The binder covers a mostly helical surface of its target, a DUF7674 domain-containing protein, where aromatic and aliphatic side chains lie among polar and positively charged ones, with a loop at one edge.

Target sequence: MKNKIYDIPKAARYLAFRIPTIKTEILKLSAMRNFAAILQSIINYQHEILSGHKVEQLKVSIQAIGRIYVKGNTHIRYLIRNLYLRAQAFYADRCTNTEWILIQSYVPQKIKLISINLNK

Starting sequence of the 90-residue minibinder: MKRSALLTIRVLAHQFIAAIIIEGDPEEASEFLKQFEKVLGKGSNPDANKIEELAEKLAKARGNKEEADKLADELLKLLDKFVFKEMKKE

Structure prediction before any mutation:
């Protein structure tokens, strides 16, 4: 698994492993070949955690997205950049400053720069 | 519009754009465009009308990567502005 570029089925299995709370939904959507919906489900999961102000519970899922961005193929990177990161920009206004700082500490630096540019 | 419908619009739009830009199935791109237009509906909403206009232009720009990339970026900016604005009206 290490040193190989992730394709969509492999990325989905990795996400299901790292985010067990929604594992069944991720695997169902993977069987339907709908990676866009997988990312949207992760966004919904993260937004529910944020609504409960349980920001530390976001760490693993944010790091998991970061890893498949780094190791993923062109399709995966495109969807993370354009579907996932755009949605995160709209949630910045819903965080306290302290919560936002903590969330940003979980995000790899390369992805932070992309998010900043999307928000301009 | 219901939150679930707005999130469905996001998923369909990204599948449509990925189909065009990543050289996916042209028939799948056309099918997503039809579903996208059905979910947005006909209306006097200028934002929704502009989004549909951009989607049609993007579908016709297949084979012109530079134009398709520009249209996709504009479409996604308007789409997310529309979707999240509508979700805030709750």
């Amino acid at each position: 698994m290490k040193n190989k570029i992730y394709d969509i089925p492999k990325a989905a299995r990795y996400l299901a492993f790292r985010i067990p709370t929604i594992k069944t939904e991720i695997l169902k959507l993977s069987a339907m070949r709908n990676f866009a919906a997988i990312l949207q489900s992760i966004i919904n999961y993260q937004h529910e955690i944020l609504s409960g102000h349980k920001v530390e519970q976001l760490k693993v899922s944010i790091q998991a997205i970061g890893r498949i961005y780094v190791k993923g193929n062109t399709h995966i990177r495109y969807l993370i950049r354009n579907l996932y990161l755009r949605a995160q920009a709209f949630y910045a206004d819903r965080c306290t400053n302290t919560e936002w700082i903590l969330i940003q500490s979980y995000v790899p630096q390369k992805i932070k720069l992309i998010s900043i540019n999307l928000n301009k | 519009m219901k939150r679930s419908a707005l999130l469905t619009i996001r998923v369909l739009a990204h599948q449509f754009i990925a189909a065009i830009i990543i050289e996916g199935d042209p028939e799948e791109a056309s099918e997503f465009l039809k579903q996208f237009e059905k979910v947005l509906g006909k209306g006097s909403n200028p934002d929704a009308n502009k989004i549909e206009e951009l989607a049609e232009k993007l579908a016709k720009a297949r084979g012109n990567k530079e134009e398709a990339d520009k249209l996709a970026d504009e479409l996604l900016k308007l789409l997310d502005k529309f979707v999240f604005k509508e979700m805030k009206k709750e």

All structures and binding effects here come from computation, not measurement.

At the start, the binder's helix 1 lies against target residues N34, A36, A37, Q40, H75, Y78, N82 and L83. Its helix 4 meets target N82, R86, A87, F90 and Y91. Every mutation is in the binder, and each candidate is compared with the parent sequence, the best design up to that point.

## Candidate 1

Q: What does D80V, in helix 4, do to complex formation with the target?

A: Complex formation is predicted to be disfavoured. Binder D80 rests against target F90. Valine might seem a natural partner for that ring, but this candidate cannot be placed reliably on the target, so contacts do not explain the loss. D80 stays.

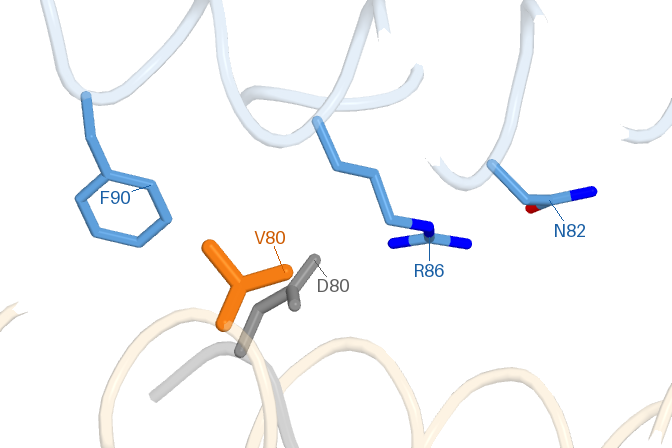
Binder mutation D80V, with the old side chain in gray, the new one in orange, and target N82, R86 and F90 in blue. These views use one predicted model apiece and draw its polar contacts as dashes; the description keeps to bonds found in a majority of the models.

## Candidate 2

Q: Does I21W, in helix 1, leave the binder's predicted affinity intact?

A: Probably not: computed affinity appears to drop. Binder I21 only grazes target Y78. Tryptophan may be too bulky here, but without a dependable model of the complex that remains a guess. The mutation is dropped.

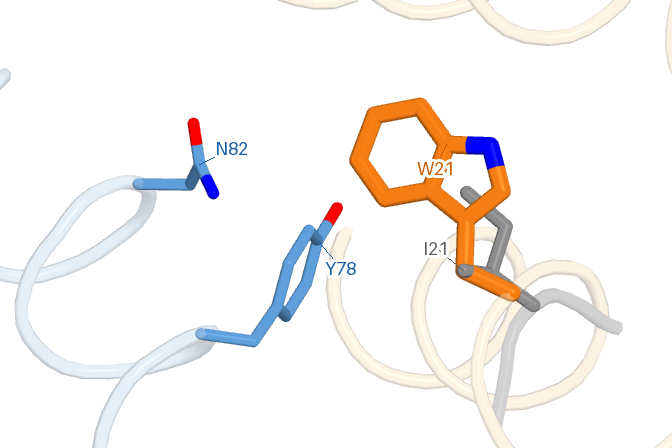
Binder mutation I21W beside target Y78 and N82.

## Candidate 3

Q: Is the candidate with L76V, in helix 4, predicted to bind more tightly than the parent sequence?

A: Yes, it is expected to bind more tightly. Leucine touches target N82 and R86, while the shorter valine keeps only R86. Elsewhere, binder H14 gains a hydrogen bond to target Y78, and binder K88 meets target F90 as binder D80 leaves it. The smaller side chain may let the helices settle more favourably. L76V is carried forward.

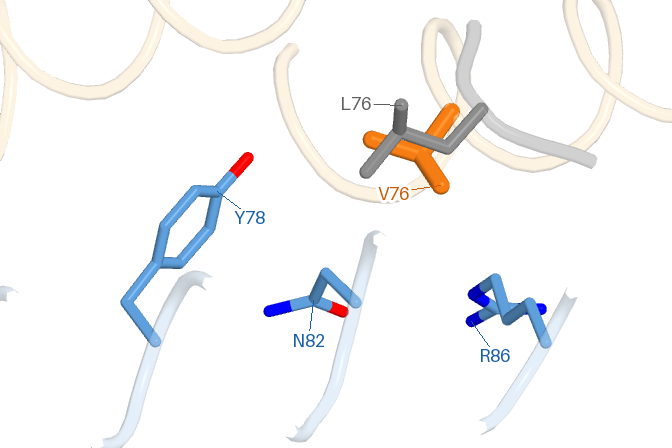
Binder mutation L76V with target Y78, N82 and R86.

## Candidate 4

Q: How does I22P, in helix 1, affect complex formation?

A: Complex formation is predicted to be strongly disfavoured. Binder I22 lies against target T74, H75 and Y78, whereas proline reaches only H75. Binder A18 also loses target H75 and Y78, and binder H14 loses its hydrogen bond to that tyrosine. Proline lacks the backbone NH that helices use for hydrogen bonding, so it may distort this stretch as well as cover less surface. I22 stays.

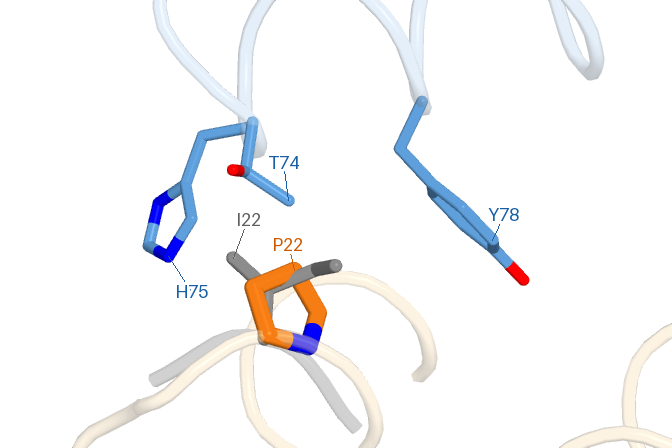
Binder mutation I22P with target T74, H75 and Y78.

## Candidate 5

Q: Do K77N and F84I, both in helix 4, leave predicted affinity intact?

A: No, modelled affinity drops. Binder N77 makes a hydrogen bond to target R86, which lysine hardly reached, and that arginine's salt bridge shifts from binder D73 to D80. Binder I84 keeps target F90 but loses A87, while F90 trades binder K88 for V83. Poorer packing may outweigh the new bond, though neither mutation is tested alone. Both are discarded.

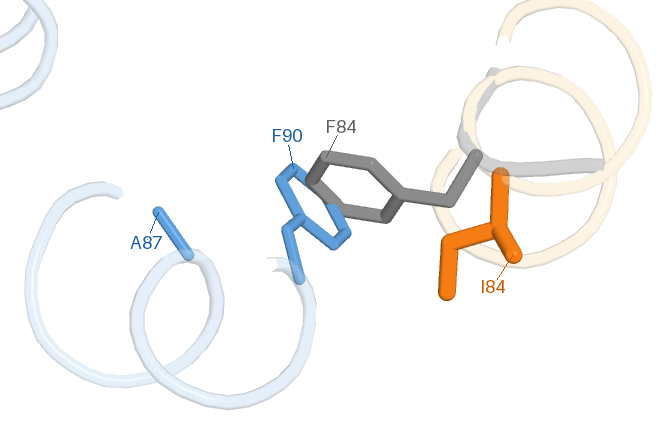
Binder mutation F84I beside target A87 and F90.

## Candidate 6

Q: Is I21T, in helix 1, expected to give tighter binding than the parent sequence?

A: No; predicted binding is weaker. In this parent sequence, binder I21 leans on target Y78, but the smaller, more polar threonine holds no lasting contact. Binder R10 also swaps its hydrogen bond with target Q40 for one to the backbone of target N82. New contacts from binder Q15 to target A36 and binder D80 to target R86 apparently do not compensate. I21 stays.

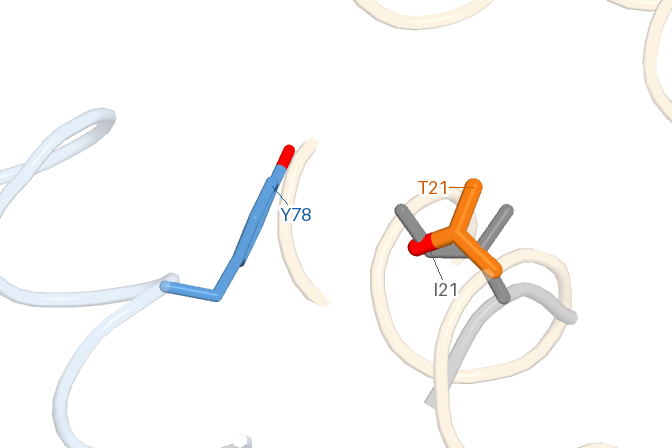
Binder mutation I21T next to target Y78.

## Candidate 7

Q: What do K77R and F84Y, in helix 4, do to complex formation?

A: Complex formation is predicted to be disfavoured. Binder R77, like the lysine, only brushes target R86. Binder Y84 keeps target F90 and adds a hydrogen bond to target D93, but loses target A87, and binder K88 leaves F90. Again a new polar contact seems not to repay lost packing, although the mutations' effects cannot be separated. Neither is kept.

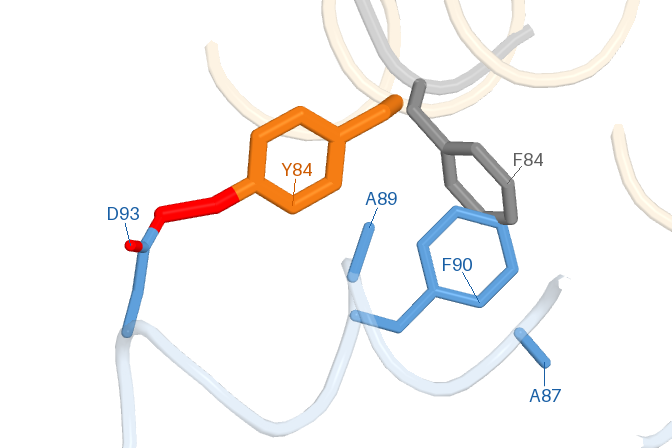
Binder mutation F84Y with target A87, A89, F90 and D93.

## Candidate 8

Q: Do L7N in helix 1 and K88N in helix 4 leave predicted affinity intact?

A: No, computed affinity actually increases. Binder N7 preserves leucine's packing against target Q40 and adds a hydrogen bond, a natural pairing of amides. Binder N88 gives up lysine's contact with target F90 and just skims target R94. Binder R10 and V83 now meet F90, binder F84 loses target A87, and the salt bridge to target R86 passes from binder D73 to D80. The new hydrogen bond plausibly helps, but the gain belongs to the pair. Both mutations are carried forward.

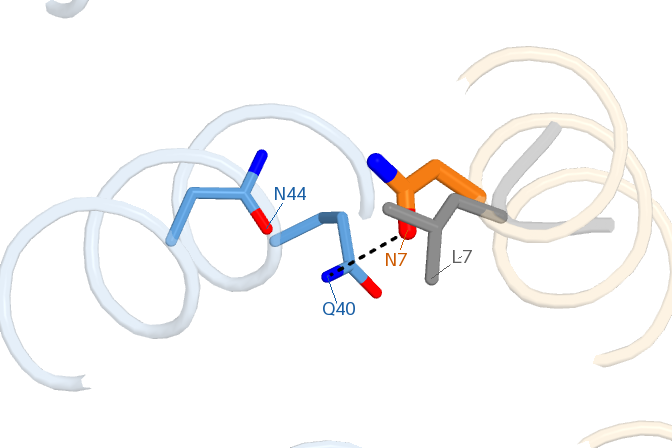
Binder mutation L7N with target Q40 and N44.

## Candidate 9

Q: With D80A and N88R in helix 4, is the candidate predicted to bind more tightly than the parent sequence?

A: No; modelled binding is far weaker. Binder D80 lies against target R86 and forms a salt bridge that alanine cannot make. Binder R88 could also bring positive charge near target R94, which asparagine scarcely touched. Both explanations are tentative, since no trustworthy bound arrangement emerges. The parent sequence stands.

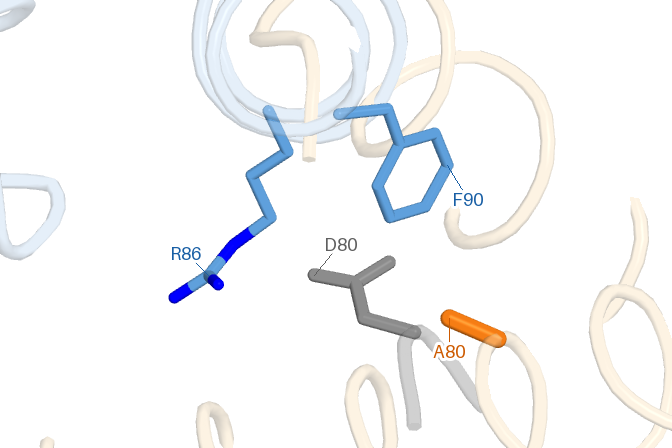
Binder mutation D80A, overlaid on the parent sequence's pose, with target R86 and F90.

## Candidate 10

Q: How do V11I in helix 1 and V76T in helix 4 affect complex formation?

A: They are predicted to leave it essentially unaffected. Binder I11 covers target A36, A37 and Q40 just as valine does, and binder T76 still rests on target R86. Both swaps preserve a beta-branched shape, which may explain the tolerance. Neither is adopted.

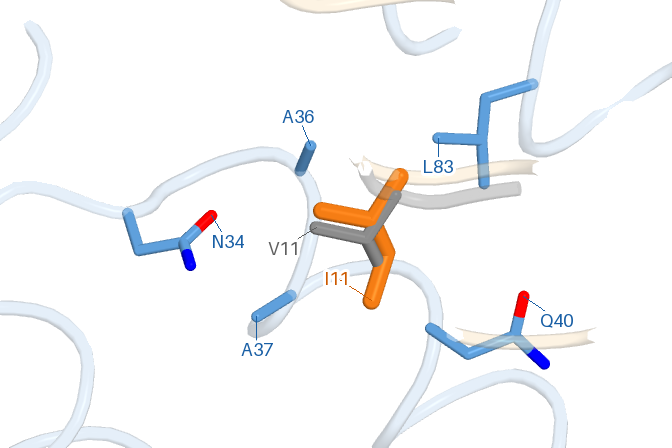
Binder mutation V11I among target N34, A36, A37, Q40 and L83.

## Candidate 11

Q: Does H14F, in helix 1, leave predicted affinity intact?

A: No, predicted affinity in fact rises. Binder H14 forms a hydrogen bond with target Y78 and touches target N82 and L83. Phenylalanine forfeits the bond but nestles against target Y78, L79, N82 and L83, suggesting that this largely hydrophobic patch prefers a nonpolar ring. Binder F84 regains target A87, while binder R10 and V83 leave target F90 and binder A18 leaves target Y78. H14F is carried forward.

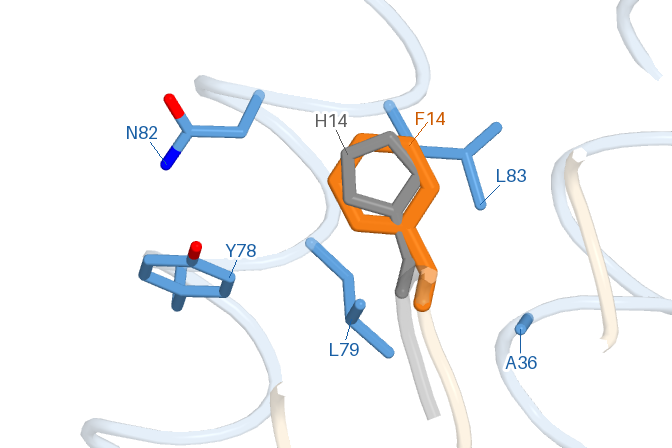
Binder mutation H14F among target A36, Y78, L79, N82 and L83.

## Candidate 12

Q: Are D80V and F84M, in helix 4, expected to tighten binding relative to the parent sequence?

A: No; computed binding is much weaker. In the parent sequence, binder D80 contacts target R86, and binder F84 covers target A87 and F90. The candidate's placement is too uncertain to show new contacts. D80V was unfavourable alone earlier, so it likely contributes, while methionine's share is unknown. Both are discarded.

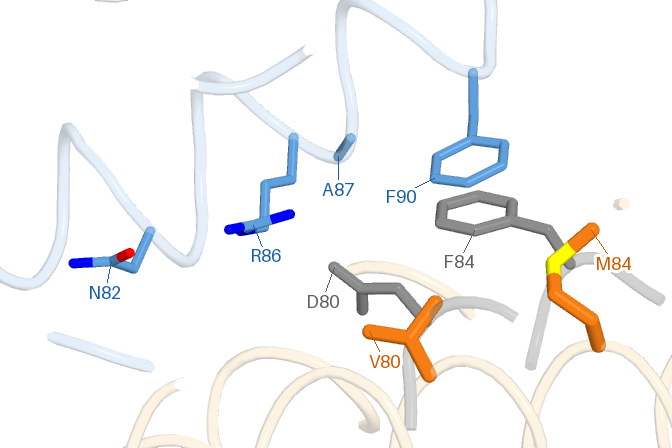
Binder mutations F84M and D80V, overlaid on the parent sequence's pose, with target N82, R86, A87 and F90.

## Candidate 13

Q: What does I22S, in helix 1, do to complex formation?

A: Complex formation is predicted to be strongly disfavoured. Binder I22 sits against target H75 and Y78, and the small, polar serine holds neither. Binder F14, A18 and F84 lose target Y78, H75 and A87 respectively, though binder R3 gains a hydrogen bond to target H47. As with proline, reduced coverage here seems to loosen neighbouring contacts. I22 stays.

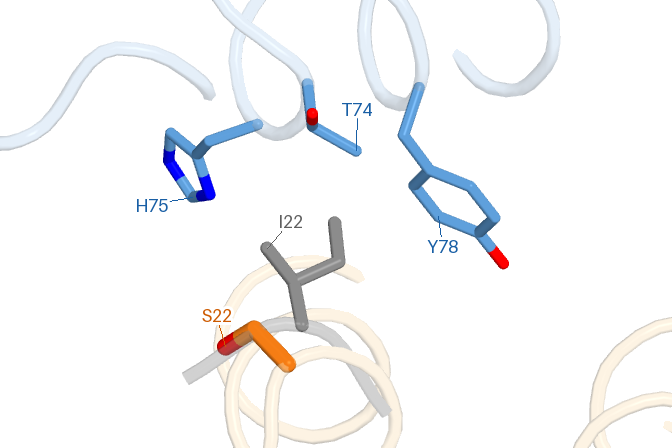
Binder mutation I22S with target T74, H75 and Y78.

## Candidate 14

Q: Do Q15S in helix 1 and N88S in helix 4 leave predicted affinity intact?

A: No, modelled affinity falls sharply. Binder Q15 makes a hydrogen bond to N34 in the target's loop, whereas binder N88 hardly meets target R94. Serine may be too short to reach the loop, but there is no reliable structure to check, and neither mutation is isolated. The parent sequence stands.

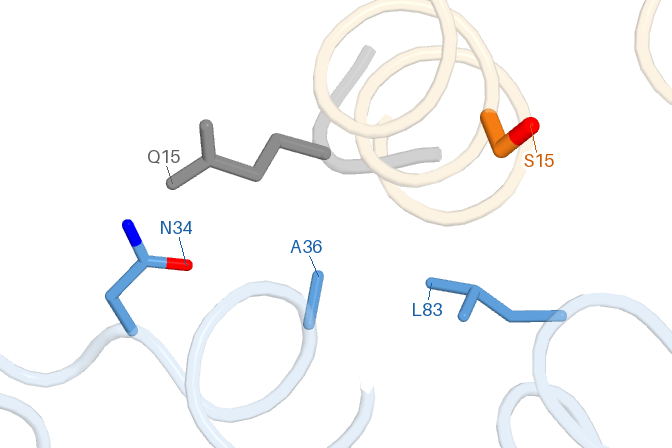
Binder mutation Q15S, overlaid on the parent sequence's pose, with target N34, A36 and L83.

## Candidate 15

Q: Is the candidate with F84H, in helix 4, predicted to bind more tightly than the parent sequence?

A: No, predicted binding is essentially unchanged. Histidine loses phenylalanine's contact with target A87 but still lays a ring against target F90, which appears sufficient here. The parent sequence keeps F84.

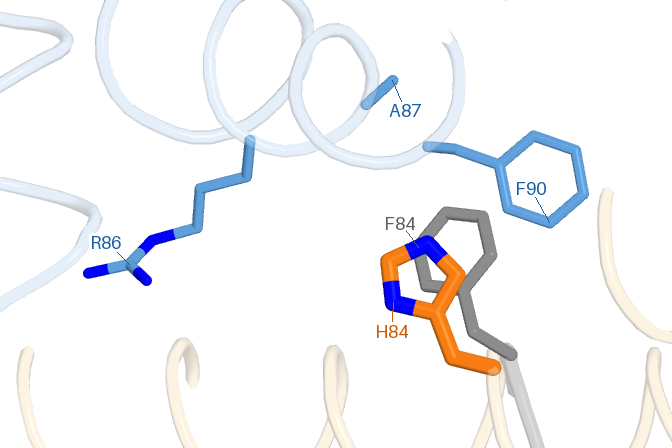
Binder mutation F84H with target R86, A87 and F90.

## Candidate 16

Q: How does N7T, in helix 1, affect complex formation?

A: Complex formation is predicted to be heavily disfavoured. Binder N7 now forms hydrogen bonds with target Q40 and N44. Threonine still touches Q40 but makes neither bond, probably because its hydroxyl lacks the amide's reach and geometry. Relief of a close approach between positively charged binder R3 and target R94 does not make up the loss. N7 stays.

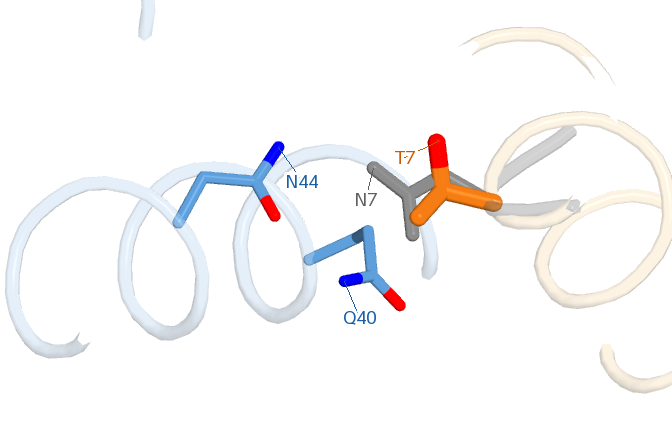
Binder mutation N7T beside target Q40 and N44.

## Candidate 17

Q: Do I22F in helix 1 and F84H in helix 4 leave predicted affinity intact?

A: No, computed affinity actually increases. Binder F22 keeps isoleucine's contacts with target H75 and Y78 and extends to T74. Binder H84 holds target F90 but loses A87. Binder Q15 and V76 also gain packing against target N34 and N82 respectively. Because F84H alone was about neutral in the same parent sequence, the larger ring of F22 is the likely source of the gain. Both mutations are kept.

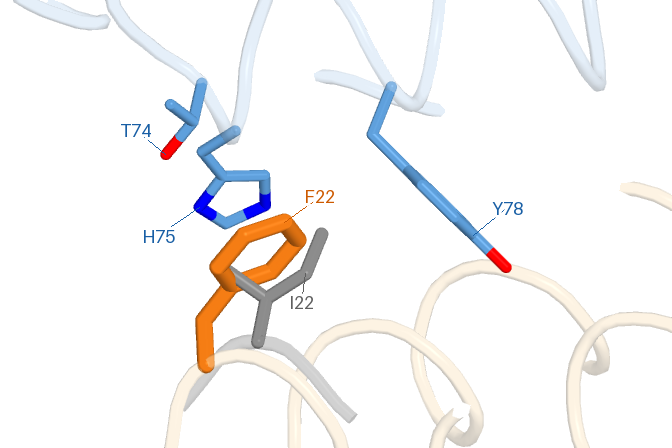
Binder mutation I22F with target T74, H75 and Y78.

## The resulting design

Candidate 17 is the best overall. It carries L7N, H14F, I22F, L76V, F84H and K88N, and is predicted to bind far better than the starting design.

Final sequence: MKRSALNTIRVLAFQFIAAIIFEGDPEEASEFLKQFEKVLGKGSNPDANKIEELAEKLAKARGNKEEADKLADELVKLLDKFVHKEMNKE

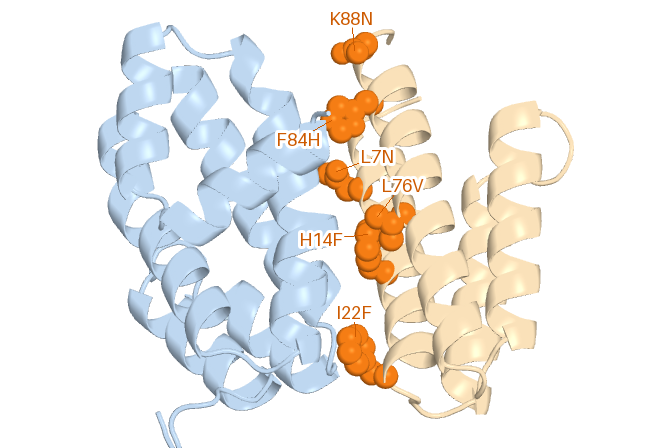
The whole final complex, with the target in pale blue, the binder in pale orange and side chains that differ from the start as orange spheres.

## What this target wants

On binder helix 1, the predictions favour large nonpolar rings at position 14, against target Y78, L79, N82 and L83, and at position 22, against target T74, H75 and Y78. They also favour asparagine at binder position 7 for hydrogen bonds to target Q40 and N44, and probably glutamine at 15 for target N34. Binder R10 bonds to target Q40 and lies on target L83, but is never varied. Valine or isoleucine appears to suit binder position 11, and isoleucine suits 21.

On binder helix 4, they favour a compact valine at 76 and aspartate at 80, both beside target R86, with phenylalanine or histidine at 84 against target F90.

The predictions argue against proline or serine at binder position 22, threonine at 7 or 21, and probably tryptophan at 21. Every candidate that replaces binder D80 with a nonpolar residue also fares worse. An added hydrogen bond is no guarantee of improvement, especially when packing is lost along with it.